Engineer: The target is the putative HTH-type transcriptional regulator YdcR from Variovorax sp. PBL-H6, possibly just one domain of it.

Target sequence: MPLGSAFPSPLPRATLAGYKAAAMDAVRECFSRATRASSPEGGYFLWLQLPRSVDALALHRLALACNITLAPGQIFSTDRCFTHCVRINFGDGADPRFASALRTVGELVTQLSTN

Starting minibinder: LPRVRIVEANGIRIRVTEYPSGRVEFEILSPGNARLVARRRLYPASYELLIEVDGERARYVVFRNDDEWELIFAAKPGGIDLFPPRPPPYEEEQ

A model of the two together, with the target as the first chain:
């Protein structure tokens, strides 16, 4: 196998910026108002801090039942400091299911927050 | 002494052995028709595992917080995957 760095060219910067803007808009519109979004690494990730009552693993399990795979914050630490966080990749923002998937996740966050 | 934990998700049971050196080994205990195809490190104590059952491959993540390991099923076929980035190619470690 080639040393796995020989990939297709990255997305044009304007295209990626458009996907990021759309993802930020969806989060703003569809997620609990307690949610904070950031892009700490740049590129094609959002880092979401969800309401503190929301366990990201529980959210992952519910989202998976809706055919949506998330990256729960628990996988990014060894001391459980990100249990209310998720990482969202918007690099495939051309997928027509992307906006509805974020809407669904936002609804799940609201459900978990109220229970 | 190595630390041993058993984790389970989606019907897959895995023995995780963490050695004092920091090396981690994964052994599928059940089902008998499942095999670990490849693994890659995502974060210091977090690994993505590619597991095949009856010719179909699926992605799992196994990770440790404090002294507890957990296994999660990461991807369903045909779903939308908000997990990426595309990590480095899978490698099997000795």
């Amino acid at each position: 196998m080639p040393l796995g760095s020989a990939f297709p060219s990255p997305l044009p910067r304007a295209t990626l910026a458009g996907y990021k803007a759309a993802a930020m808009d969806a989060v703003r519109e569809c997620f609990s108002r307690a949610t904070r979004a950031s892009s700490p690494e740049g590129g094609y990730f959002l880092w979401l801090q969800l309401p503190r009552s929301v366990d990201a693993l529980a959210l992952h399990r519910l989202a998976l039942a809706c055919n949506i795979t998330l990256a729960p914050g628990q996988i990014f630490s060894t001391d459980r400091c990100f249990t209310h966080c998720v990482r969202i990749n918007f690099g495939d923002g051309a997928d027509p299911r992307f906006a509805s998937a974020l809407r669904t996740v936002g609804e799940l966050v609201t459900q978990l927050s109220t229970n | 002494l190595p630390r041993v934990r058993i984790v389970e998700a989606n019907g897959i049971r895995i023995r995780v052995t963490e050695y004092p050196s920091g090396r981690v080994e994964f052994e599928i205990l059940s089902p008998g028709n499942a095999r670990l195809v490849a693994r890659r490190r995502l974060y210091p104590a977090s690994y993505e595992l590619l597991i095949e059952v009856d010719g179909e491959r699926a992605r799992y993540v196994v990770f440790r917080n404090d002294d507890e390991w957990e296994l999660i099923f990461a991807a369903k076929p045909g779903g939308i995957d908000l997990f990426p980035p595309r990590p480095p190619p899978y490698e099997e470690e000795q």

Analyst: All structures and binding effects here are computed estimates that only experiments could confirm.

Engineer: Would F73L disrupt binding to the target?

Analyst: No, it is predicted to enhance binding. On the binder's seventh strand, Leu73 keeps the phenylalanine's backbone hydrogen bond to target His60 and its contact with target Leu64. A smaller, flexible hydrophobic side chain may fit that helix better, though the contacts alone don't explain the gain. This variant becomes the template.

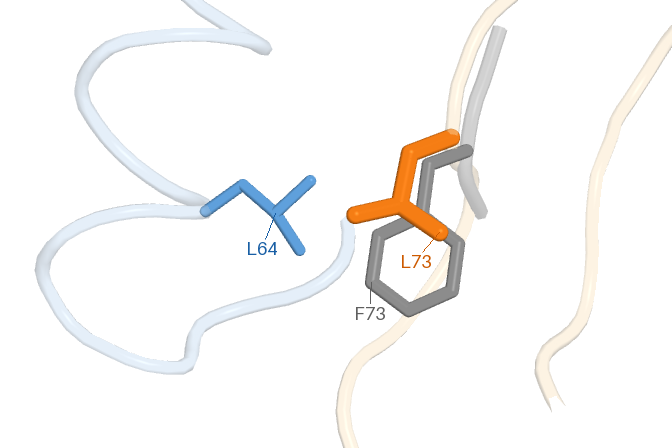
F73L beside target Leu64, with the old side chain gray, the new one orange and target residues blue. Here and below, any dashes link polar atoms that lie close in one sampled model; some don't hold up in repeat predictions, and the text doesn't count them.

Engineer: Tell me plainly whether A74S/G79P helps or harms binding.

Analyst: Neither, really, in the prediction. Binder position 74 bonds to target Thr69 through its backbone, which serine does as well as alanine. In the following loop, Pro79 rests against target Asn67, which glycine only grazed, but the pair brings no net benefit. The template stays.

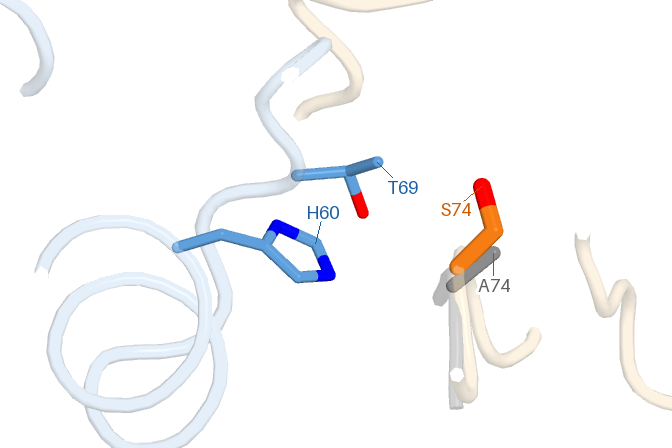
A74S with target His60 and Thr69.

Engineer: So if I introduce I80T, does binding go down?

Analyst: No, predicted binding holds steady. In that same binder loop, threonine gives up isoleucine's contacts with target Ile68, Asp95 and Phe98. It still meets target Arg97 and Ala101 and keeps the backbone bonds to Asn67 and Thr69, which may matter more than the hydrophobic reach. The edit isn't kept.

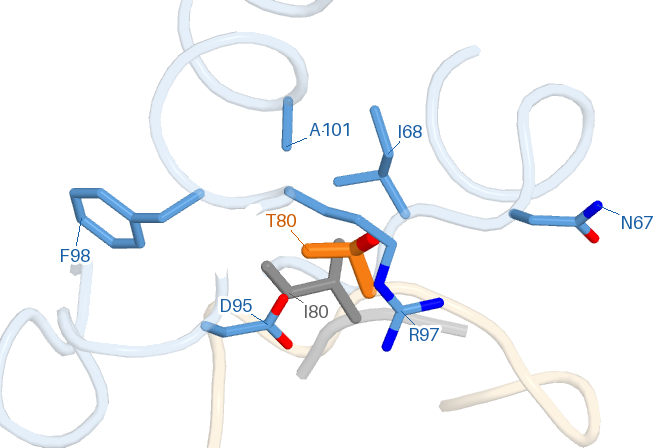
I80T among target Asn67, Ile68, Asp95, Arg97, Phe98 and Ala101.

Engineer: Would A75G disrupt binding?

Analyst: No, modelled binding looks undisturbed. Ala75, on the binder's seventh strand, lays its methyl against target Thr69, whereas glycine hardly reaches it. That small contact seems dispensable, and the template is unchanged.

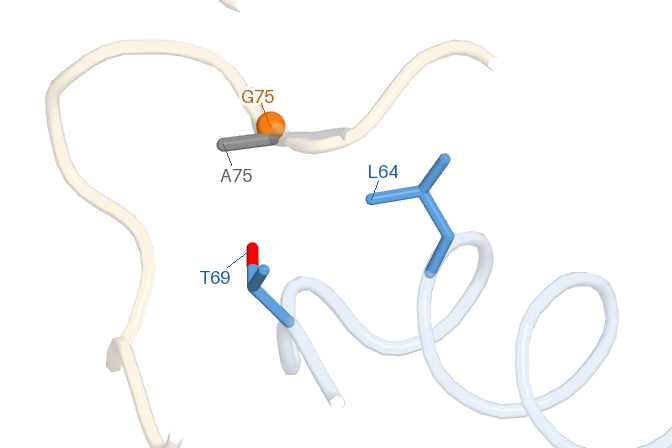
A75G near target Leu64 and Thr69.

Engineer: Does D66P/G79F help or harm?

Analyst: It helps, according to the prediction. Binder Asp66 had a salt bridge to target Arg80 and a backbone bond to Thr78; proline simply rests against both and may stiffen its loop. Binder Phe79 covers target Leu64 and Asn67, adding hydrophobic surface where glycine offered almost none. Either edit could be responsible, and both enter the template.

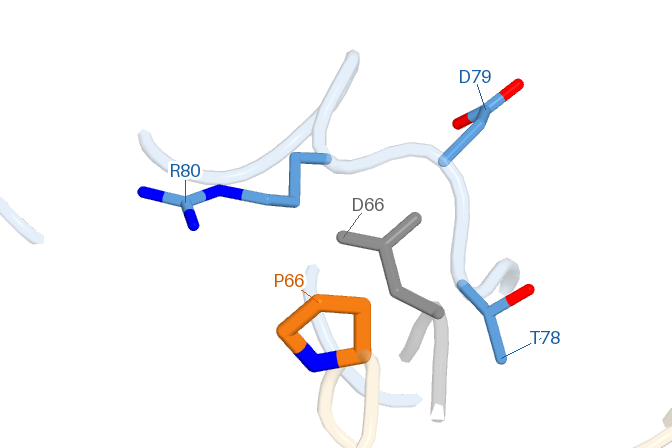
D66P beside target Thr78, Asp79 and Arg80.

Engineer: If I introduce F63R/P88A, does binding go down?

Analyst: Yes, predicted binding drops sharply. Phe63, on the binder's sixth strand, lies against target Leu57, Gln74 and Ile75. Arginine gains a hydrogen bond to the Gln74 backbone but loses Leu57 and brings charge to a largely hydrophobic patch. Binder position 88 has no lasting target contact with either residue, so Arg63 is the likelier cause. Neither edit is kept.

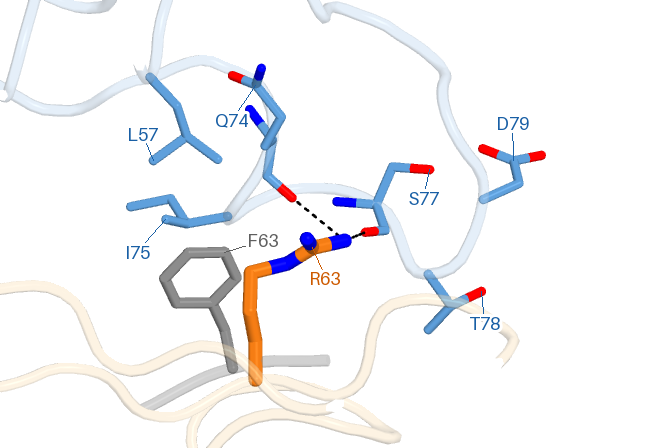
F63R with target Leu57, Gln74, Ile75 and the loop from Ser77 to Asp79.

Engineer: Would L73K/P84V disrupt binding?

Analyst: Yes, the prediction shows severe disruption. Binder Lys73 keeps the backbone bond to target His60 but loses the hydrophobic contact with Leu64. Binder Val84 gains a backbone bond to target Asn89, while neighbouring Phe83 loses its backbone pairing with target Thr69. The new charge or the loss of proline's rigidity could be to blame. The template stays.

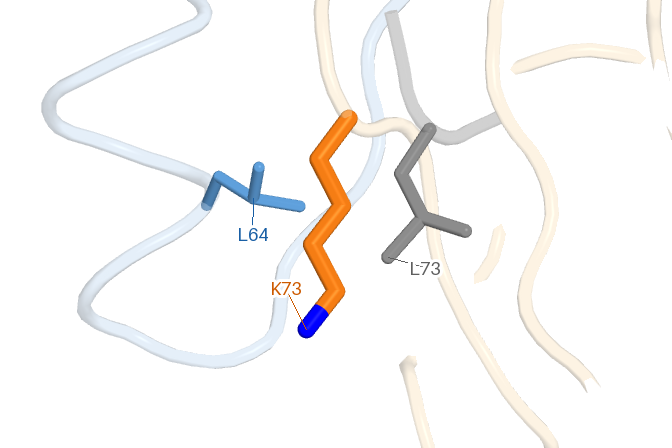
L73K next to target Leu64.

Engineer: Tell me plainly whether I80T/P89G helps or harms.

Analyst: Neither, as modelled. Binder Thr80 again preserves the backbone bonds to target Asn67 and Thr69 while letting go of Ile68. Position 89, in the binder's tail, has no persistent target contact as proline or glycine. Both edits seem tolerated, but neither is carried forward.

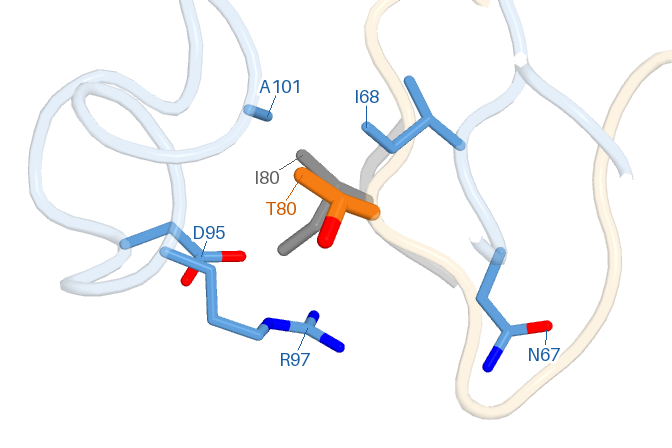
I80T with target Asn67, Ile68, Asp95, Arg97 and Ala101.

Engineer: And with I80F/F83M, does binding go down?

Analyst: Yes, it is expected to drop. Binder Phe80 reaches target Asp95 and Phe98 but leaves Ile68. Further along the loop, Phe83 spanned target Thr69, Leu70, Ala71, Pro72 and Ile75. Methionine retains only Leu70 and Ala71, and the backbone bonds to target Thr69 and Asn89 disappear. Losing the broad ring plausibly explains the drop, though Phe80 may contribute. The template stands.

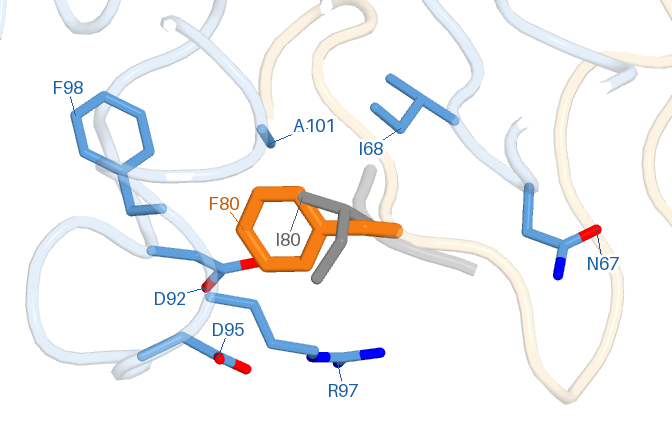
I80F among target Asn67, Ile68, Asp92, Asp95, Arg97, Phe98 and Ala101.

Engineer: Would R64N/F83L disrupt binding?

Analyst: Yes, badly, in the prediction. On the binder's sixth strand, the shorter Asn64 scarcely reaches target Thr78, which arginine lay against. Binder Leu83 holds target Leu70, Ala71 and the backbone bond to Asn89, but loses Thr69, Pro72 and Ile75. Hydrophobicity alone may be insufficient there, although the two edits can't be separated. Both are dropped.

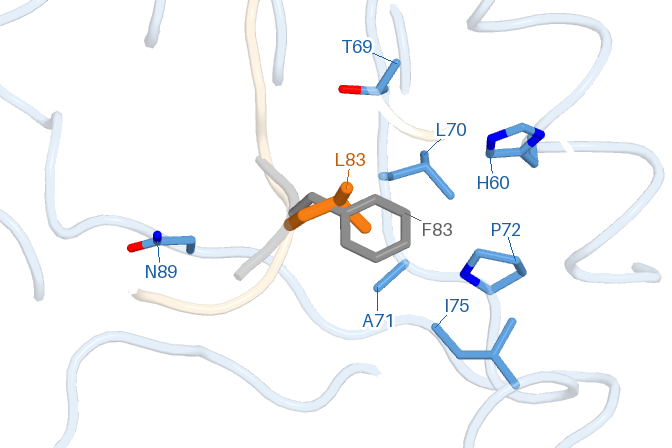
F83L with target His60, Thr69 to Pro72, Ile75 and Asn89.

Engineer: Does F83P/P84Q help or harm?

Analyst: It harms predicted binding greatly. Binder Pro83 touches only target Ala71, and since proline has no backbone NH, it cannot donate a hydrogen bond to Thr69. Binder Gln84 gains a backbone bond to target Asn89, which doesn't appear to compensate. The template is unchanged.

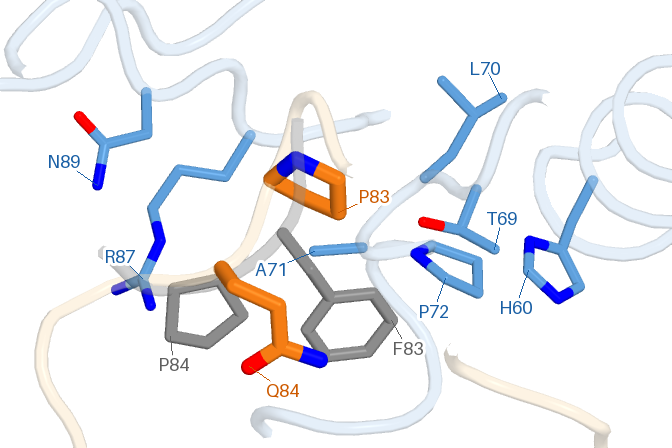
F83P/P84Q with target His60, Thr69 to Pro72, Arg87 and Asn89.

Engineer: So if I introduce P66L/F83L, does binding go down?

Analyst: Yes, the computed drop is large. Binder Leu66 restores the backbone bond to target Thr78 and lies against Asp79 and Arg80. Binder Leu83 is reduced to target Leu70 and Ala71, without the backbone bonds to Thr69 or Asn89. Leucine at 83 has now fared badly with two different partner edits, which implicates it without isolating it. The template stays.

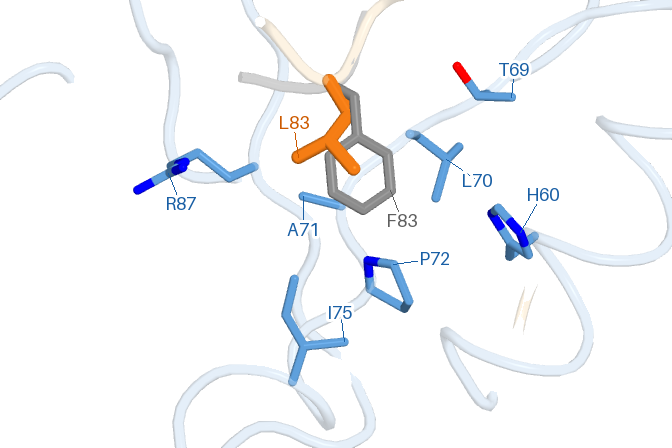
F83L beside target His60, Thr69 to Pro72, Ile75 and Arg87.

Engineer: Would L73E/L82S disrupt binding?

Analyst: Yes, modelled binding suffers heavily, and the binder shifts position. Its Glu73 hardly meets target His60 or Leu64. Its Leu82 sat among target Ile68, Leu70, Ile88 and Phe98, with backbone bonds to Thr69 and Asn89; serine abandons that pocket for Ala71 and Arg87. Binder Ile80 also loses its backbone pairing. Making both hydrophobic sites polar probably unseats the loop, so neither edit is kept.

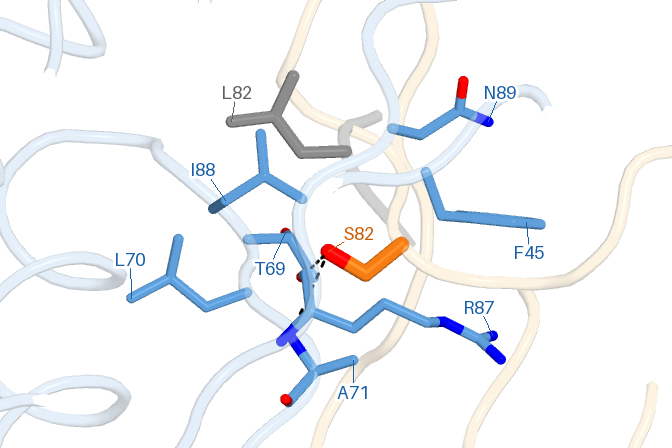
L82S, with the old binder laid onto the new pose, near target Phe45, Thr69 to Ala71 and Arg87 to Asn89.

Engineer: Tell me plainly whether I28V/A75G helps or harms.

Analyst: It helps, by the prediction, though the contacts don't show why. Position 28, on the binder's third strand, has no lasting target contact, and binder position 75 only brushes target Thr69 before and after. A75G alone was neutral on an earlier template, so Val28 or the combination may subtly adjust the binder's fold. Both edits join the template.

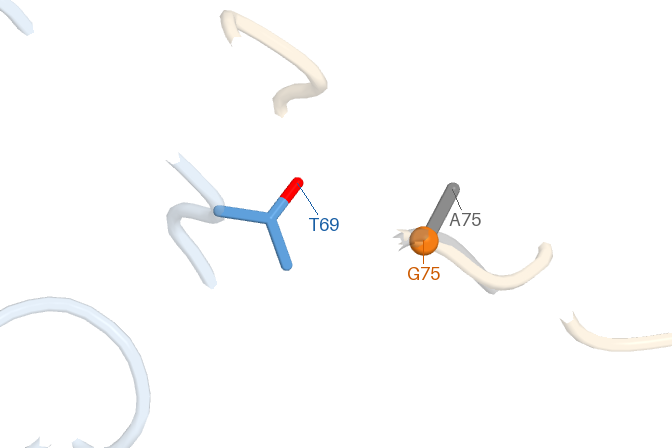
A75G next to target Thr69.

Engineer: If I introduce V61F, does binding go down?

Analyst: Yes, predicted binding drops. On the binder's sixth strand, phenylalanine meets target Ile75 just as valine did. However, binder Ile72 loses target Pro72, binder Pro66 loses target Thr78, and binder Tyr43 loses its hydrogen bond to target Arg87. Despite new contacts elsewhere, the extra bulk seems to disturb the surrounding fit. Val61 stays.

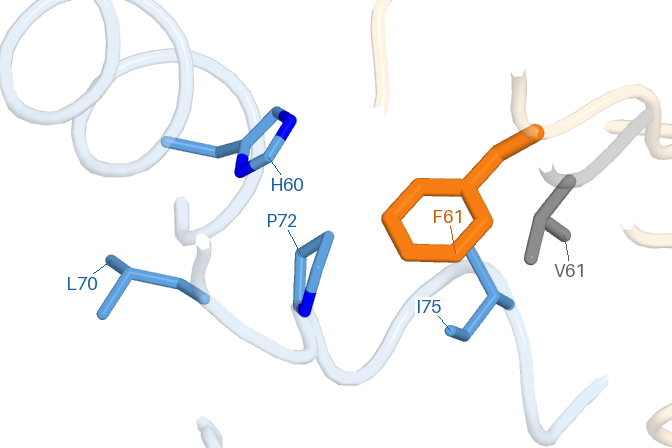
V61F with target His60, Leu70, Pro72 and Ile75.

Engineer: Would L73M/G75A disrupt binding?

Analyst: Yes, binding is predicted to weaken. Binder Met73 keeps leucine's contacts with target His60 and Leu64, and binder Ala75 remains at the fringe of target Thr69, so the contacts offer no explanation. Methionine's greater flexibility or the restored methyl could matter. The template keeps Leu73 and Gly75.

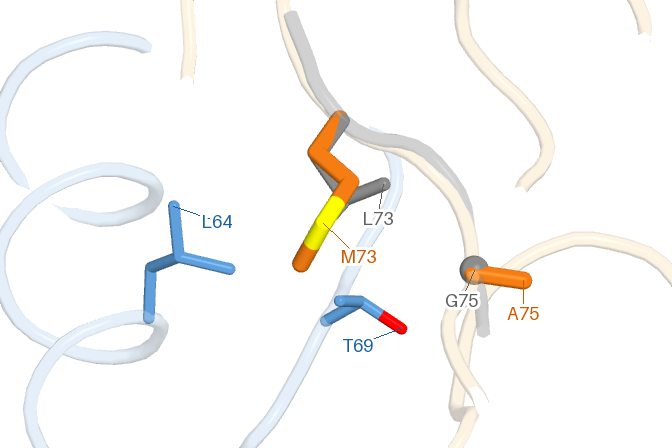
L73M/G75A beside target Leu64 and Thr69.

Engineer: Does V61W/F63V help or harm?

Analyst: It harms, as modelled. Binder Trp61 extends beyond target Ile75 to His60, Thr69 and Pro72, but binder Ile72 loses its hold on that same histidine and proline. Binder Val63 keeps target Ile75 while giving up Leu57 and Gln74. Moving the bulk from 63 to 61 seems to displace useful contacts, and the variant is set aside.

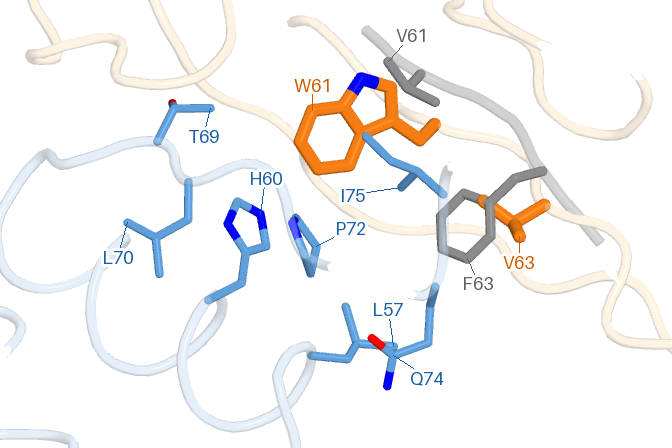
V61W/F63V among target Leu57, His60, Thr69, Leu70, Pro72, Gln74 and Ile75.

Engineer: Which design comes out best overall?

Analyst: The one carrying I28V/D66P/F73L/A75G/G79F. Its predicted binding is far better than the starting design's, and its interface is modelled with confidence.

Final sequence: LPRVRIVEANGIRIRVTEYPSGRVEFEVLSPGNARLVARRRLYPASYELLIEVDGERARYVVFRNPDEWELILAGKPGFIDLFPPRPPPYEEEQ

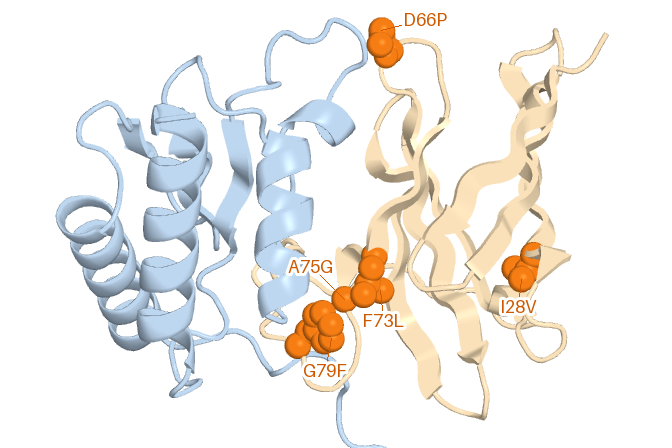
The final complex, with the target pale blue, the binder pale orange and side chains that differ from the start shown as orange spheres.

Engineer: What does this target want from a binder?

Analyst: The predictions favor a loop that pairs its backbone with target Asn67, Thr69 and Asn89 through binder positions 80, 82 and 83. They favor leucine at 82, in the hydrophobic pocket of target Ile68, Leu70, Ile88 and Phe98, and phenylalanine at 83, spread from target Thr69 to Ile75. Every variant replacing either fares worse, though always alongside another edit. Binder position 80 is more forgiving, accepting isoleucine or threonine.

Around target Leu64, the predictions prefer binder Leu73, with Phe79 nearby, an edit that arrives together with Pro66 against target Thr78 and Arg80. Around target Ile75, they prefer a compact binder Val61 beside an aromatic Phe63 that reaches target Leu57. They argue against charge at binder positions 63 and 73, a small polar residue at 82, loss of the ring at 83 and bulky aromatics at 61, even when the replacement adds contacts of its own.